# Minibinder mutations against a Roseibium HTH arsR-type domain-containing protein

Target, an HTH arsR-type domain-containing protein from Roseibium: MIGQTDPQPDACDVRPNSFEDLARVYRALGHPARLAILDNLANRSQACCGDIVRCLPLAQSTVSQHLNVLKEAGLLECRVEGRSCHYRINLSVLRQAVGASHDYLSAVSAAPDIPLVECLDQTGSDTGLIPAKETAFD

Starting minibinder: SLEYYERRFDELLRRLSPFRARSYKEFFDEAREEIKERGEEDVEEKIIRLLEWLIDMMENVLRNN

The two are predicted to dock like this:
């Protein structure tokens, strides 16, 4: 029987495959409120009540904006059942983003410790460069 | 009352991990200042509703530990 060896190369294609894809995930996660929302959803045993926005009128526009950002990035899905919209974490997308982020950050963090030399040019930088040419790097 | 919810919030913060406690406290402080800066009526009621939502979130986190 074939069931124990499913060759599914398409499953490997859903990972973020570029700096642009990974950056899109980081932008969606780059707000404390959105991390808090995900933390809450991850700790519930049931899909969240679909109308979280209506349950918190003081934060309603803010919560709705954050939920939309997460949904547009694919990290949340919303299902309408009856009169409620139920939000849940898209675990497939999230797990793929975790893998891609881990691979990227691990590779960058393994970079060699190279001394800085171009930012310490105070040793006679009077090579005729005009002092009015300030270093305009941020 | 606002005082009741603030005390409950502080109590739950002490039971969370330091990472979550700092995170929820910072979230509350920023949201509260935004509510006050809008100058709308019912500021106290809006802060209470914010606290109710946060308390529910924190209680769920603690339940899953």
């Amino acid at each position: 029987m074939i069931g124990q060896t499913d060759p599914q190369p398409d499953a490997c294609d859903v990972r973020p495959n570029s700096f642009e894809d990974l950056a899109r995930v980081y932008r969606a996660l780059g707000h404390p409120a959105r991390l808090a929302i995900l933390d809450n959803l991850a700790n519930r045993s049931q899909a969240c009540c679909g109308d979280i926005v209506r349950c918190l009128p003081l934060a309603q526009s803010t919560v709705s904006q954050h939920l939309n950002v997460l949904k547009e990035a694919g990290l949340l899905e919303c299902r309408v059942e009856g009169r409620s919209c139920h939000y849940r974490i898209n675990l497939s997308v999230l797990r793929q983003a975790v893998g891609a982020s881990h691979d990227y950050l691990s590779a960058v963090s393994a970079a060699p410790d190279i001394p800085l030399v171009e930012c310490l040019d105070q040793t006679g930088s009077d090579t005729g460069l005009i002092p009015a040419k300030e270093t305009a790097f941020d | 009352s606002l005082e009741y919810y603030e005390r409950r919030f502080d109590e739950l913060l002490r039971r969370l991990s330091p990472f979550r406690a700092r995170s929820y406290k910072e979230f509350f402080d920023e949201a509260r200042e935004e509510i006050k800066e809008r100058g709308e009526e019912d500021v106290e009621e809006k802060i209470i509703r914010l606290l109710e939502w946060l308390i529910d979130m924190m209680e769920n986190v603690l339940r899953n530990n």

The structures and binding effects below may be plausible, but all are computed and none is measured.

## Trial 1

The first mutations are p.Ala31Met/p.Asn60Gly, in binder helices 2 and 3. The starting design has no reliable placement on the target, so the old residues have no assignable contacts.

With this variant, binding is expected to increase greatly, and it becomes the reference. Binder Met31 rests on target Leu58, while binder Gly60 grazes target Asn43. Methionine may supply hydrophobic reach and glycine may make room, but their contributions cannot be separated.

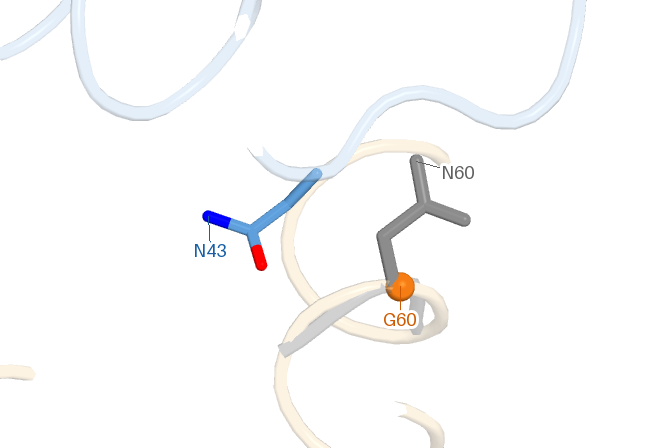
The p.Asn60Gly site by target Asn43, with the old binder overlaid on the new pose; close-ups show old side chains in gray, new ones in orange and target residues in blue. Throughout, dashed lines are the polar contacts of just the one model drawn; the text goes by what most predictions agree on, which may be fewer bonds.

## Trial 2

Next is p.Leu50Met/p.Gly60Phe. Binder Leu50 lies against target Pro57, and binder Gly60 just reaches target Asn43.

This binder is predicted to bind much more loosely than the reference. No dependable pose emerges. A phenyl ring could crowd the spot glycine leaves open, though the more flexible methionine may also contribute.

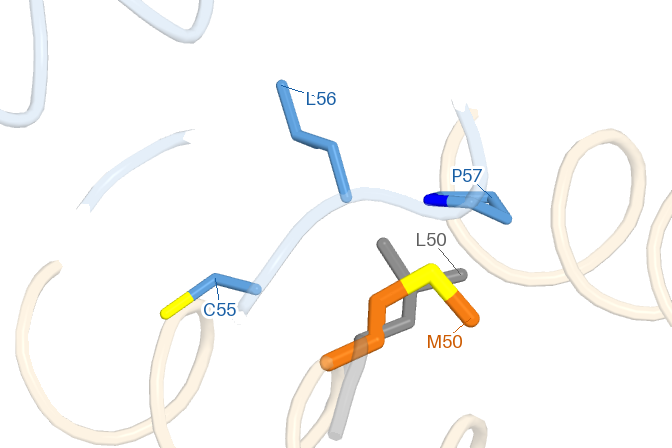
The p.Leu50Met site with target Cys55, Leu56 and Pro57.

## Trial 3

The single mutation p.Leu50Ile rearranges the binder side chain that meets target Pro57.

Carrying it, the modelled complex appears less stable than the reference. Binder Ile50 still touches target Pro57, but binder Asp56 loses its hydrogen bond to target Ser45. Isoleucine branches closer to the backbone, which may disturb how helix 3 sits.

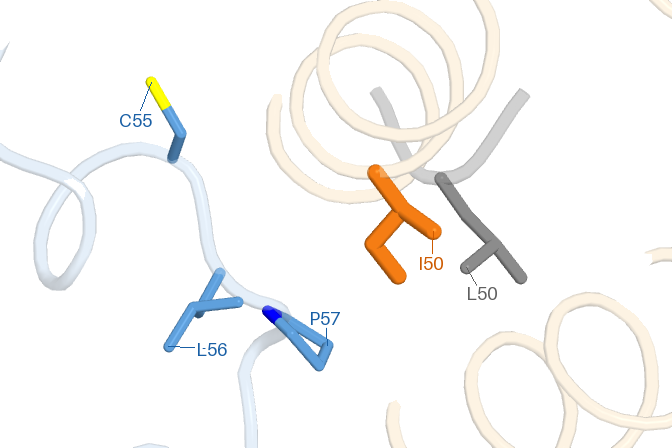
The p.Leu50Ile site with target Cys55, Leu56 and Pro57.

## Trial 4

The pair p.Arg38Tyr/p.Arg49Asp replaces binder Arg38, which leans on target Leu58, and binder Arg49, which leans on target Pro57.

The binder bearing both falls far below the reference in the prediction and has no well-defined placement. Arginine's long stem can cover nonpolar surface, a job for which short, charged aspartate seems poorly suited. The tyrosine's share is unknown.

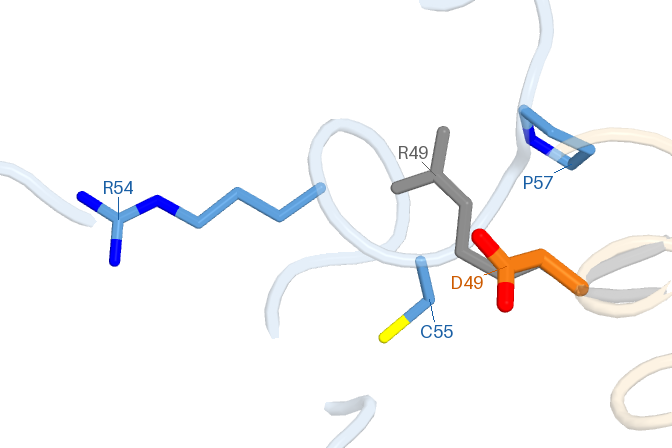
The p.Arg49Asp variant overlaid on the reference pose, with target Arg54, Cys55 and Pro57.

## Trial 5

This trial combines p.Phe27Leu/p.Glu34Pro/p.Met57Gln/p.Val61Ile. Binder Phe27 covers target Ala33 and Ala36, and binder Glu34 brushes target Leu58. Binder Met57 contacts target Asp39 and Asn40, and binder Val61 contacts target Asn43.

With these mutations, predicted affinity drops sharply, and the pose becomes uncertain. Proline lacks the backbone NH that a helix needs, so it may distort helix 2, but no mutation is isolated here.

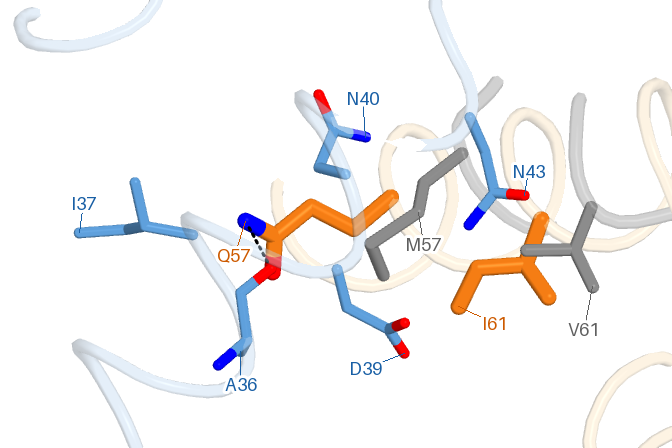
The p.Met57Gln/p.Val61Ile sites with target Ala36, Ile37, Asp39, Asn40 and Asn43.

## Trial 6

Here p.Gly60Tyr stands alone, at the binder position that skims target Asn43.

Binding is expected to decrease greatly relative to the reference. The model finds no convincing arrangement. Helix 3 probably passes too close to the target for a ring, which would also fit the phenylalanine variant in trial 2.

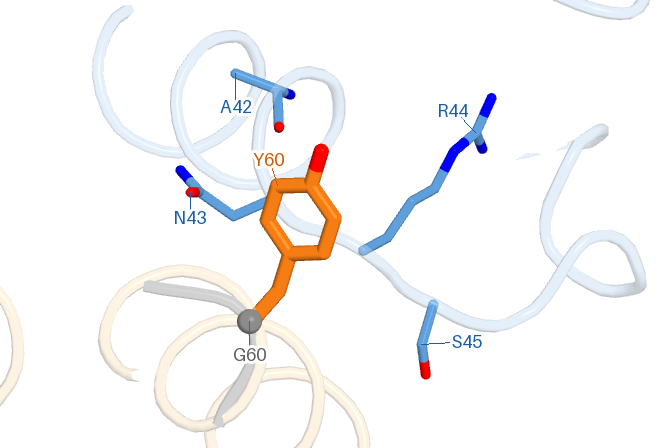
The p.Gly60Tyr variant overlaid on the reference pose, with target Ala42, Asn43, Arg44 and Ser45.

## Trial 7

The mutation p.Phe27Tyr adds a hydroxyl to the binder ring lying over target Ala33 and Ala36.

The predicted result is a much looser binder, without a trustworthy pose. Alanine side chains cannot hydrogen bond, so the hydroxyl may add both bulk and unsatisfied polarity to this patch.

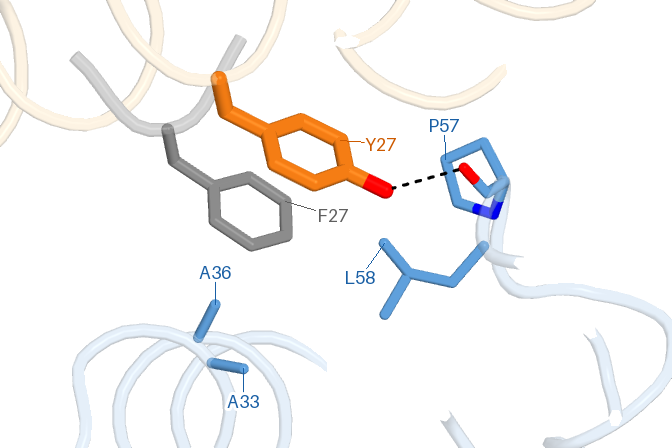
The p.Phe27Tyr site with target Ala33, Ala36, Pro57 and Leu58.

## Trial 8

In p.Tyr24Asp, the binder residue replaced both hydrogen bonds to target Asp39 and rests against it.

Carrying this mutation, the computed complex appears far less stable than the reference, and its geometry is unresolved. Aspartate likely removes a hydrogen-bond donor while bringing negative charge toward another carboxylate.

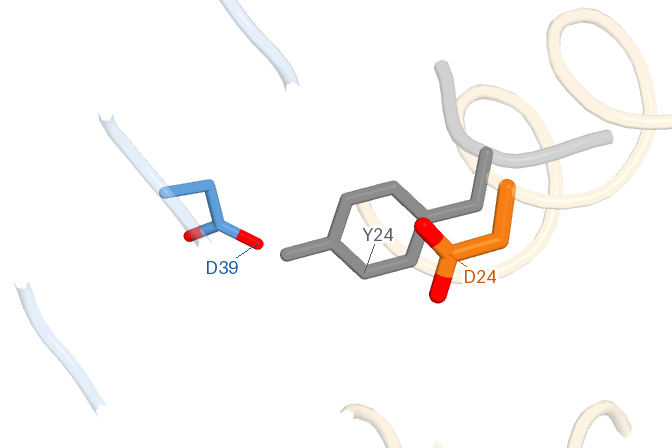
The p.Tyr24Asp site with target Asp39.

## Trial 9

Both mutations in p.Glu34His/p.Ile35Tyr face target Leu58, which binder Glu34 touches lightly and binder Ile35 more fully.

The binder bearing them is predicted to underperform the reference. Binder His34 has no persistent contact, and binder Tyr35 only grazes target Pro57 and Leu58. Compact isoleucine may fit this nonpolar loop better than a ring, though the histidine could also matter.

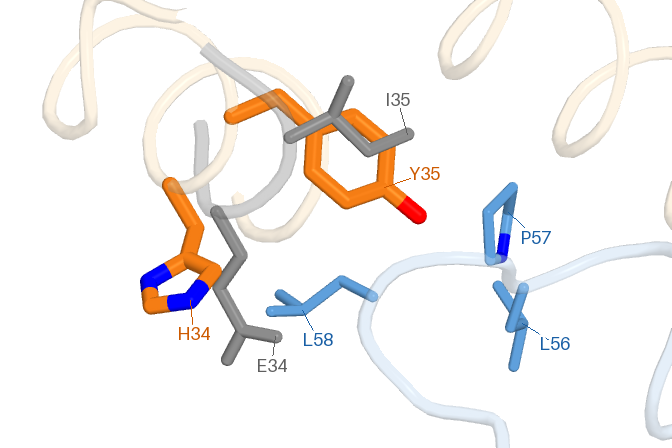
The p.Glu34His/p.Ile35Tyr sites with target Leu56, Pro57 and Leu58.

## Trial 10

Next comes p.Lys46Arg/p.Arg63Thr. Binder Lys46 lies along target Pro57, and binder Arg63 brushes target Asn43 and Ser45.

With this pair, computed affinity decreases. Binder Arg46 keeps only marginal contact with target Pro57, and binder Thr63 has no lasting partner. Threonine is probably too short, and arginine seems not to reproduce lysine's packing despite sharing its charge.

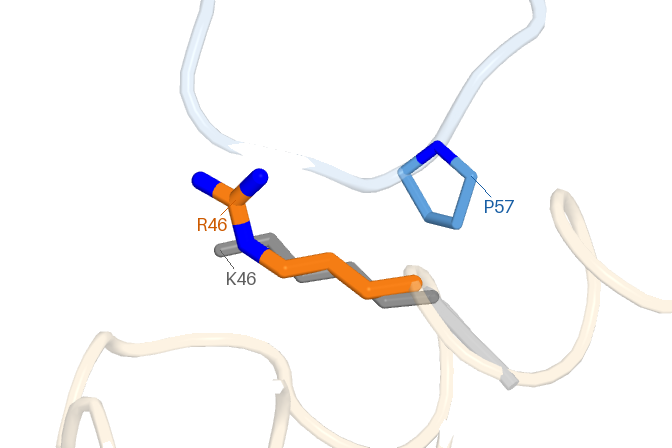
The p.Lys46Arg site with target Pro57.

## Trial 11

The set p.Arg20Ile/p.Tyr24Phe/p.Phe27Tyr/p.Met57Tyr centres on target Asp39, which forms a salt bridge with binder Arg20 and a hydrogen bond with binder Tyr24. Binder Met57 touches target Asp39 and Asn40, while binder Phe27 covers target Ala33 and Ala36.

For this variant, binding is expected to fall steeply, and no reliable pose remains. Isoleucine and phenylalanine cannot supply those polar bonds. However, p.Phe27Tyr is heavily penalized alone and could suffice to explain the result.

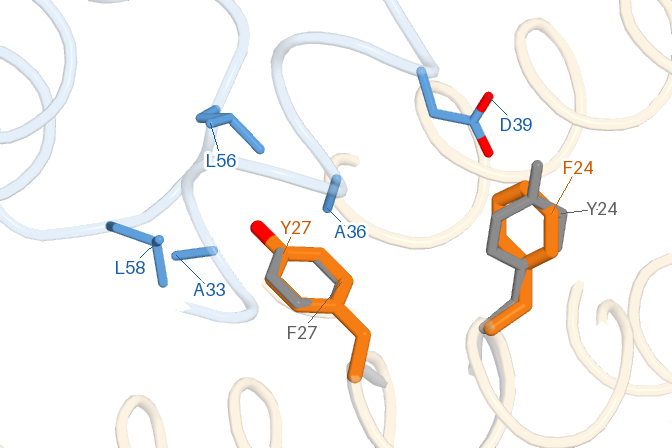
The p.Tyr24Phe/p.Phe27Tyr sites overlaid on the reference pose, with target Ala33, Ala36, Asp39, Leu56 and Leu58.

## Trial 12

The mutations are p.Glu6Arg/p.Ile47Glu/p.Arg49Ile/p.Met57Ser. Binder Glu6 and Ile47 have no regular target contact. Binder Arg49 meets target Pro57, and binder Met57 meets target Asp39 and Asn40.

This binder is predicted to bind much more tightly and becomes the reference. Binder Ser57 nestles against target Asn40 and hydrogen bonds to it, while binder Ile49 rests on target Cys55. Binder Arg6 and Glu47 make no sustained contact, and binder Lys46 lets go of target Pro57. A small hydroxyl facing an amide and a hydrophobic group facing cysteine are both plausible gains, but neither is tested alone.

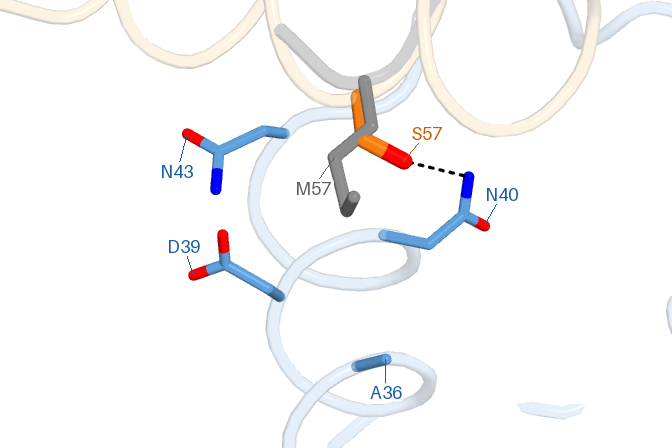
The p.Met57Ser site with target Ala36, Asp39, Asn40 and Asn43.

## Trial 13

The single mutation p.Phe27Val shrinks the binder side chain over target Ala33 and Ala36.

Carrying it, the modelled complex appears more stable, so this variant becomes the reference. Binder Val27 sits on target Pro32 and Ala36. Binder Tyr24, Met31 and Lys46 gain packing against target Asp39, Ala33 and Pro57, respectively. A compact nonpolar group may let helix 2 settle better, consistent with the penalty for tyrosine. The leucine in trial 5 comes with too many other mutations to judge.

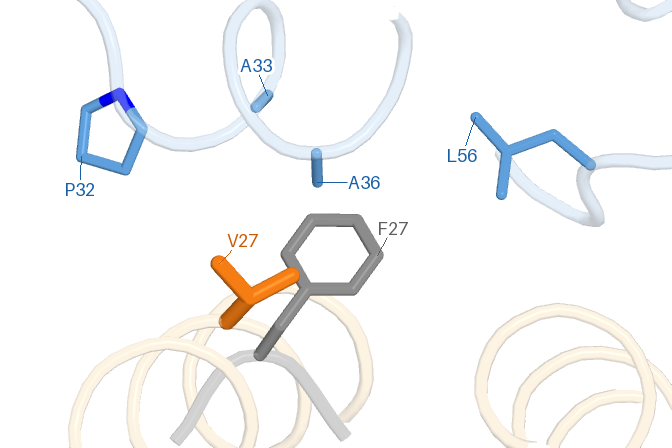
The p.Phe27Val site with target Pro32, Ala33, Ala36 and Leu56.

## Trial 14

This trial applies p.Arg20Asn/p.Glu34Asn/p.Asn64Tyr/p.Asn65Gln. Binder Arg20 pairs with target Asp39, and binder Glu34 skims target Leu58 and Thr62. Binder Asn64 hydrogen bonds to target Asn43, while binder Asn65 has no stable partner.

The binder bearing these is predicted to fall well short of the reference, with no credible placement. Removing the salt bridge and replacing the amide that bonds to target Asn43 are likely costs, although their shares are unknown.

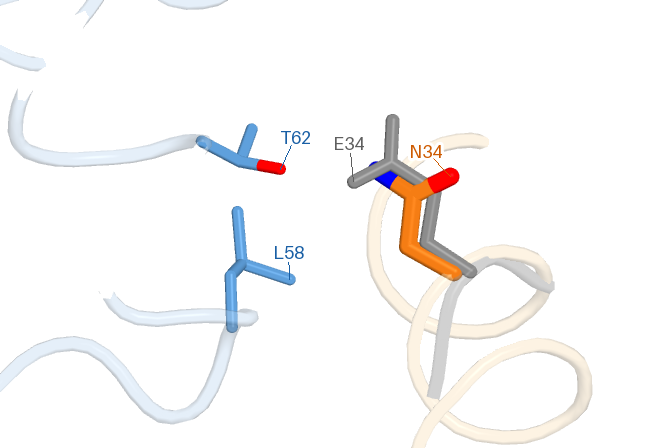
The p.Glu34Asn site overlaid on the reference pose, with target Leu58 and Thr62.

## Trial 15

All of p.Lys46Arg/p.Leu50Phe/p.Gly60Asn/p.Val61Ile lie in binder helix 3. Binder Lys46 and Leu50 contact target Pro57. Binder Val61 rests on target Asn43, which binder Gly60 only just reaches.

With these mutations, affinity is expected to decrease sharply. The pose shifts: binder Asn60 and Ile61 contact target Asn43, but binder Arg46 and Phe50 have no steady partners. Binder Met31, Arg38 and Ile49 also lose their current contacts with target Ala33, Ala59 and Pro57, respectively. Added bulk along the helix may lever the binder away from the loop around target Pro57.

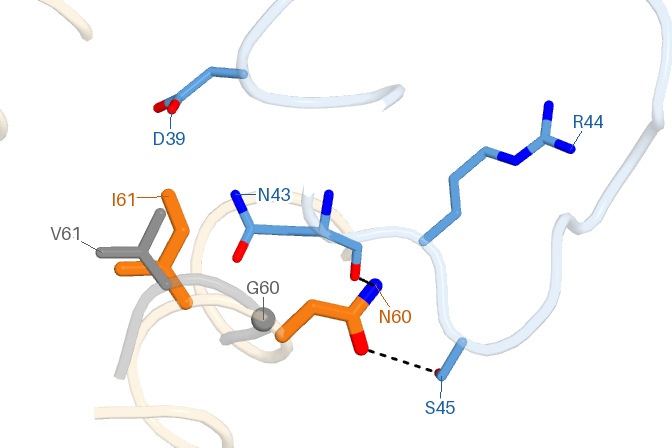
The p.Gly60Asn/p.Val61Ile sites with target Asp39, Asn43, Arg44 and Ser45.

## Trial 16

Next is p.Met31Phe/p.Ile35Leu/p.Ser57Thr/p.Gly60Ser. Binder Met31 spans target Ala33, Leu56 and Leu58, and binder Ile35 touches target Pro57. Binder Ser57 bonds to target Asn40, and binder Gly60 brushes target Asn43.

Binding is expected to decrease greatly relative to the reference. Binder Phe31 retains only target Leu58, and binder Leu35 disengages. Binder Thr57 keeps the hydrogen bond and adds target Asp39, while binder Ser60 presses on target Asn43. Binder Trp53 loses target Cys55, and binder Asp56 loses target Arg44. The added polar-side contacts apparently cannot offset poorer packing elsewhere.

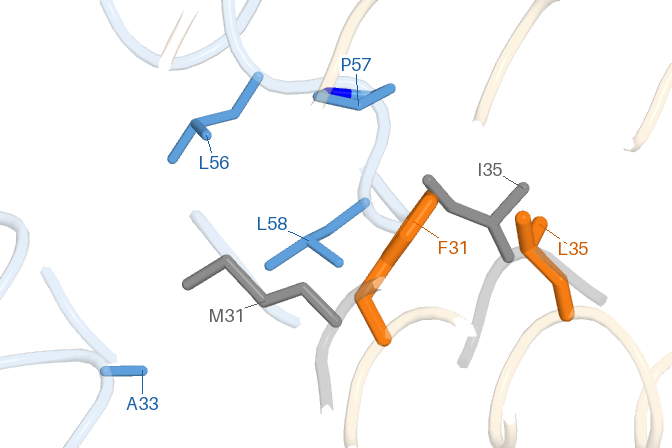
The p.Met31Phe/p.Ile35Leu sites with target Ala33, Leu56, Pro57 and Leu58.

## Trial 17

The mutation p.Trp53Leu replaces the binder indole lodged among target Ala36, Ile37, Asn40, Cys55 and Leu56.

The prediction is for far looser binding, with no settled pose. Leucine is hydrophobic too, but probably too small to bridge the target's helix and loop as tryptophan does.

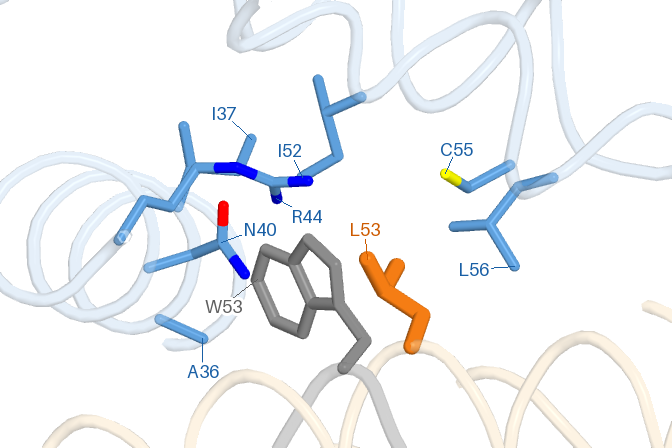
The p.Trp53Leu site with target Ala36, Ile37, Asn40, Cys55 and Leu56.

## Trial 18

The set is p.Arg20Tyr/p.Met31Leu/p.Glu34Leu/p.Lys46Tyr. Binder Arg20 forms the salt bridge to target Asp39, and binder Met31 covers target Ala33, Leu56 and Leu58. Binder Glu34 grazes target Leu58 and Thr62, and binder Lys46 meets target Pro57.

Carrying these, the computed complex appears much less stable than the reference and cannot be placed reliably. The missing positive charge by target Asp39 and leucine's shorter reach than methionine are possible causes, neither isolated.

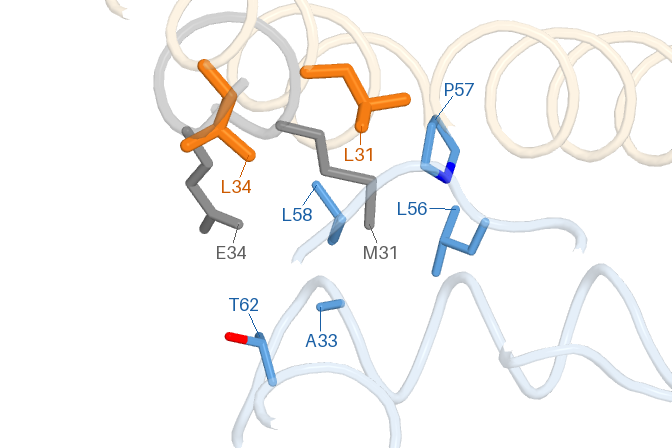
The p.Met31Leu/p.Glu34Leu sites overlaid on the reference pose, with target Ala33, Leu56, Pro57, Leu58 and Thr62.

## The resulting design and what the target favors

The best design is that of trial 13, carrying p.Glu6Arg/p.Phe27Val/p.Ala31Met/p.Ile47Glu/p.Arg49Ile/p.Met57Ser/p.Asn60Gly. It has a confidently modelled interface and is predicted to bind far better than the start.

Final sequence: SLEYYRRRFDELLRRLSPFRARSYKEVFDEMREEIKERGEEDVEEKEIILLEWLIDSMEGVLRNN

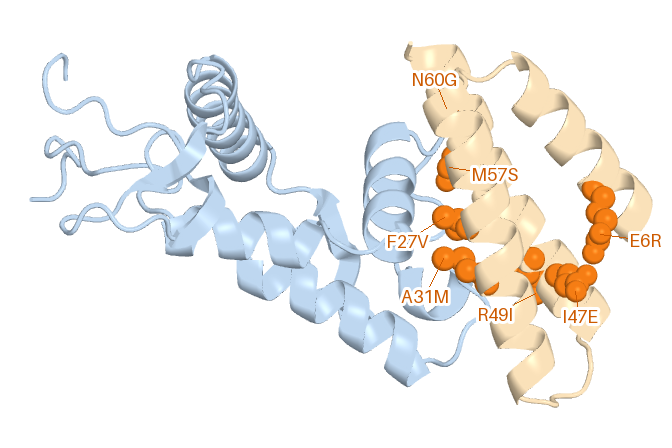
The final complex, with the target in pale blue, the binder in pale orange and side chains that differ from the start as orange spheres.

The predictions favor a closely fitted hydrophobic centre on binder helices 2 and 3. Binder position 53 wants a large aromatic, tryptophan, between the target's helix and loop. Position 27 does best with compact valine over target Pro32 and Ala36, beside flexible binder Met31 reaching target Ala33, Leu56 and Leu58. Binder Ile35, Lys46, Ile49 and Leu50 gather around target Pro57, and binder Arg38 rests on target Ala59. Shape appears to matter here, since even isoleucine at 50 is penalized.

Around that centre, the models favor matched polar partners. Binder Arg20 and Tyr24 offer target Asp39 a positive charge and a hydrogen-bond donor. Binder Ser57 bonds to target Asn40, and binder Asp56 to target Ser45. At target Asn43, binder Val61 packs, binder Asn64 hydrogen bonds and binder Arg63 bonds to the backbone, while glycine at binder position 60 seems to leave the necessary room.

The clearest things to avoid in the binder, each predicted from a single mutation, are tyrosine at 27 or 60, aspartate at 24 and leucine at 53. Removing binder Arg20 or placing proline within helix 2 also looks unfavorable, though that evidence comes only from combined mutations.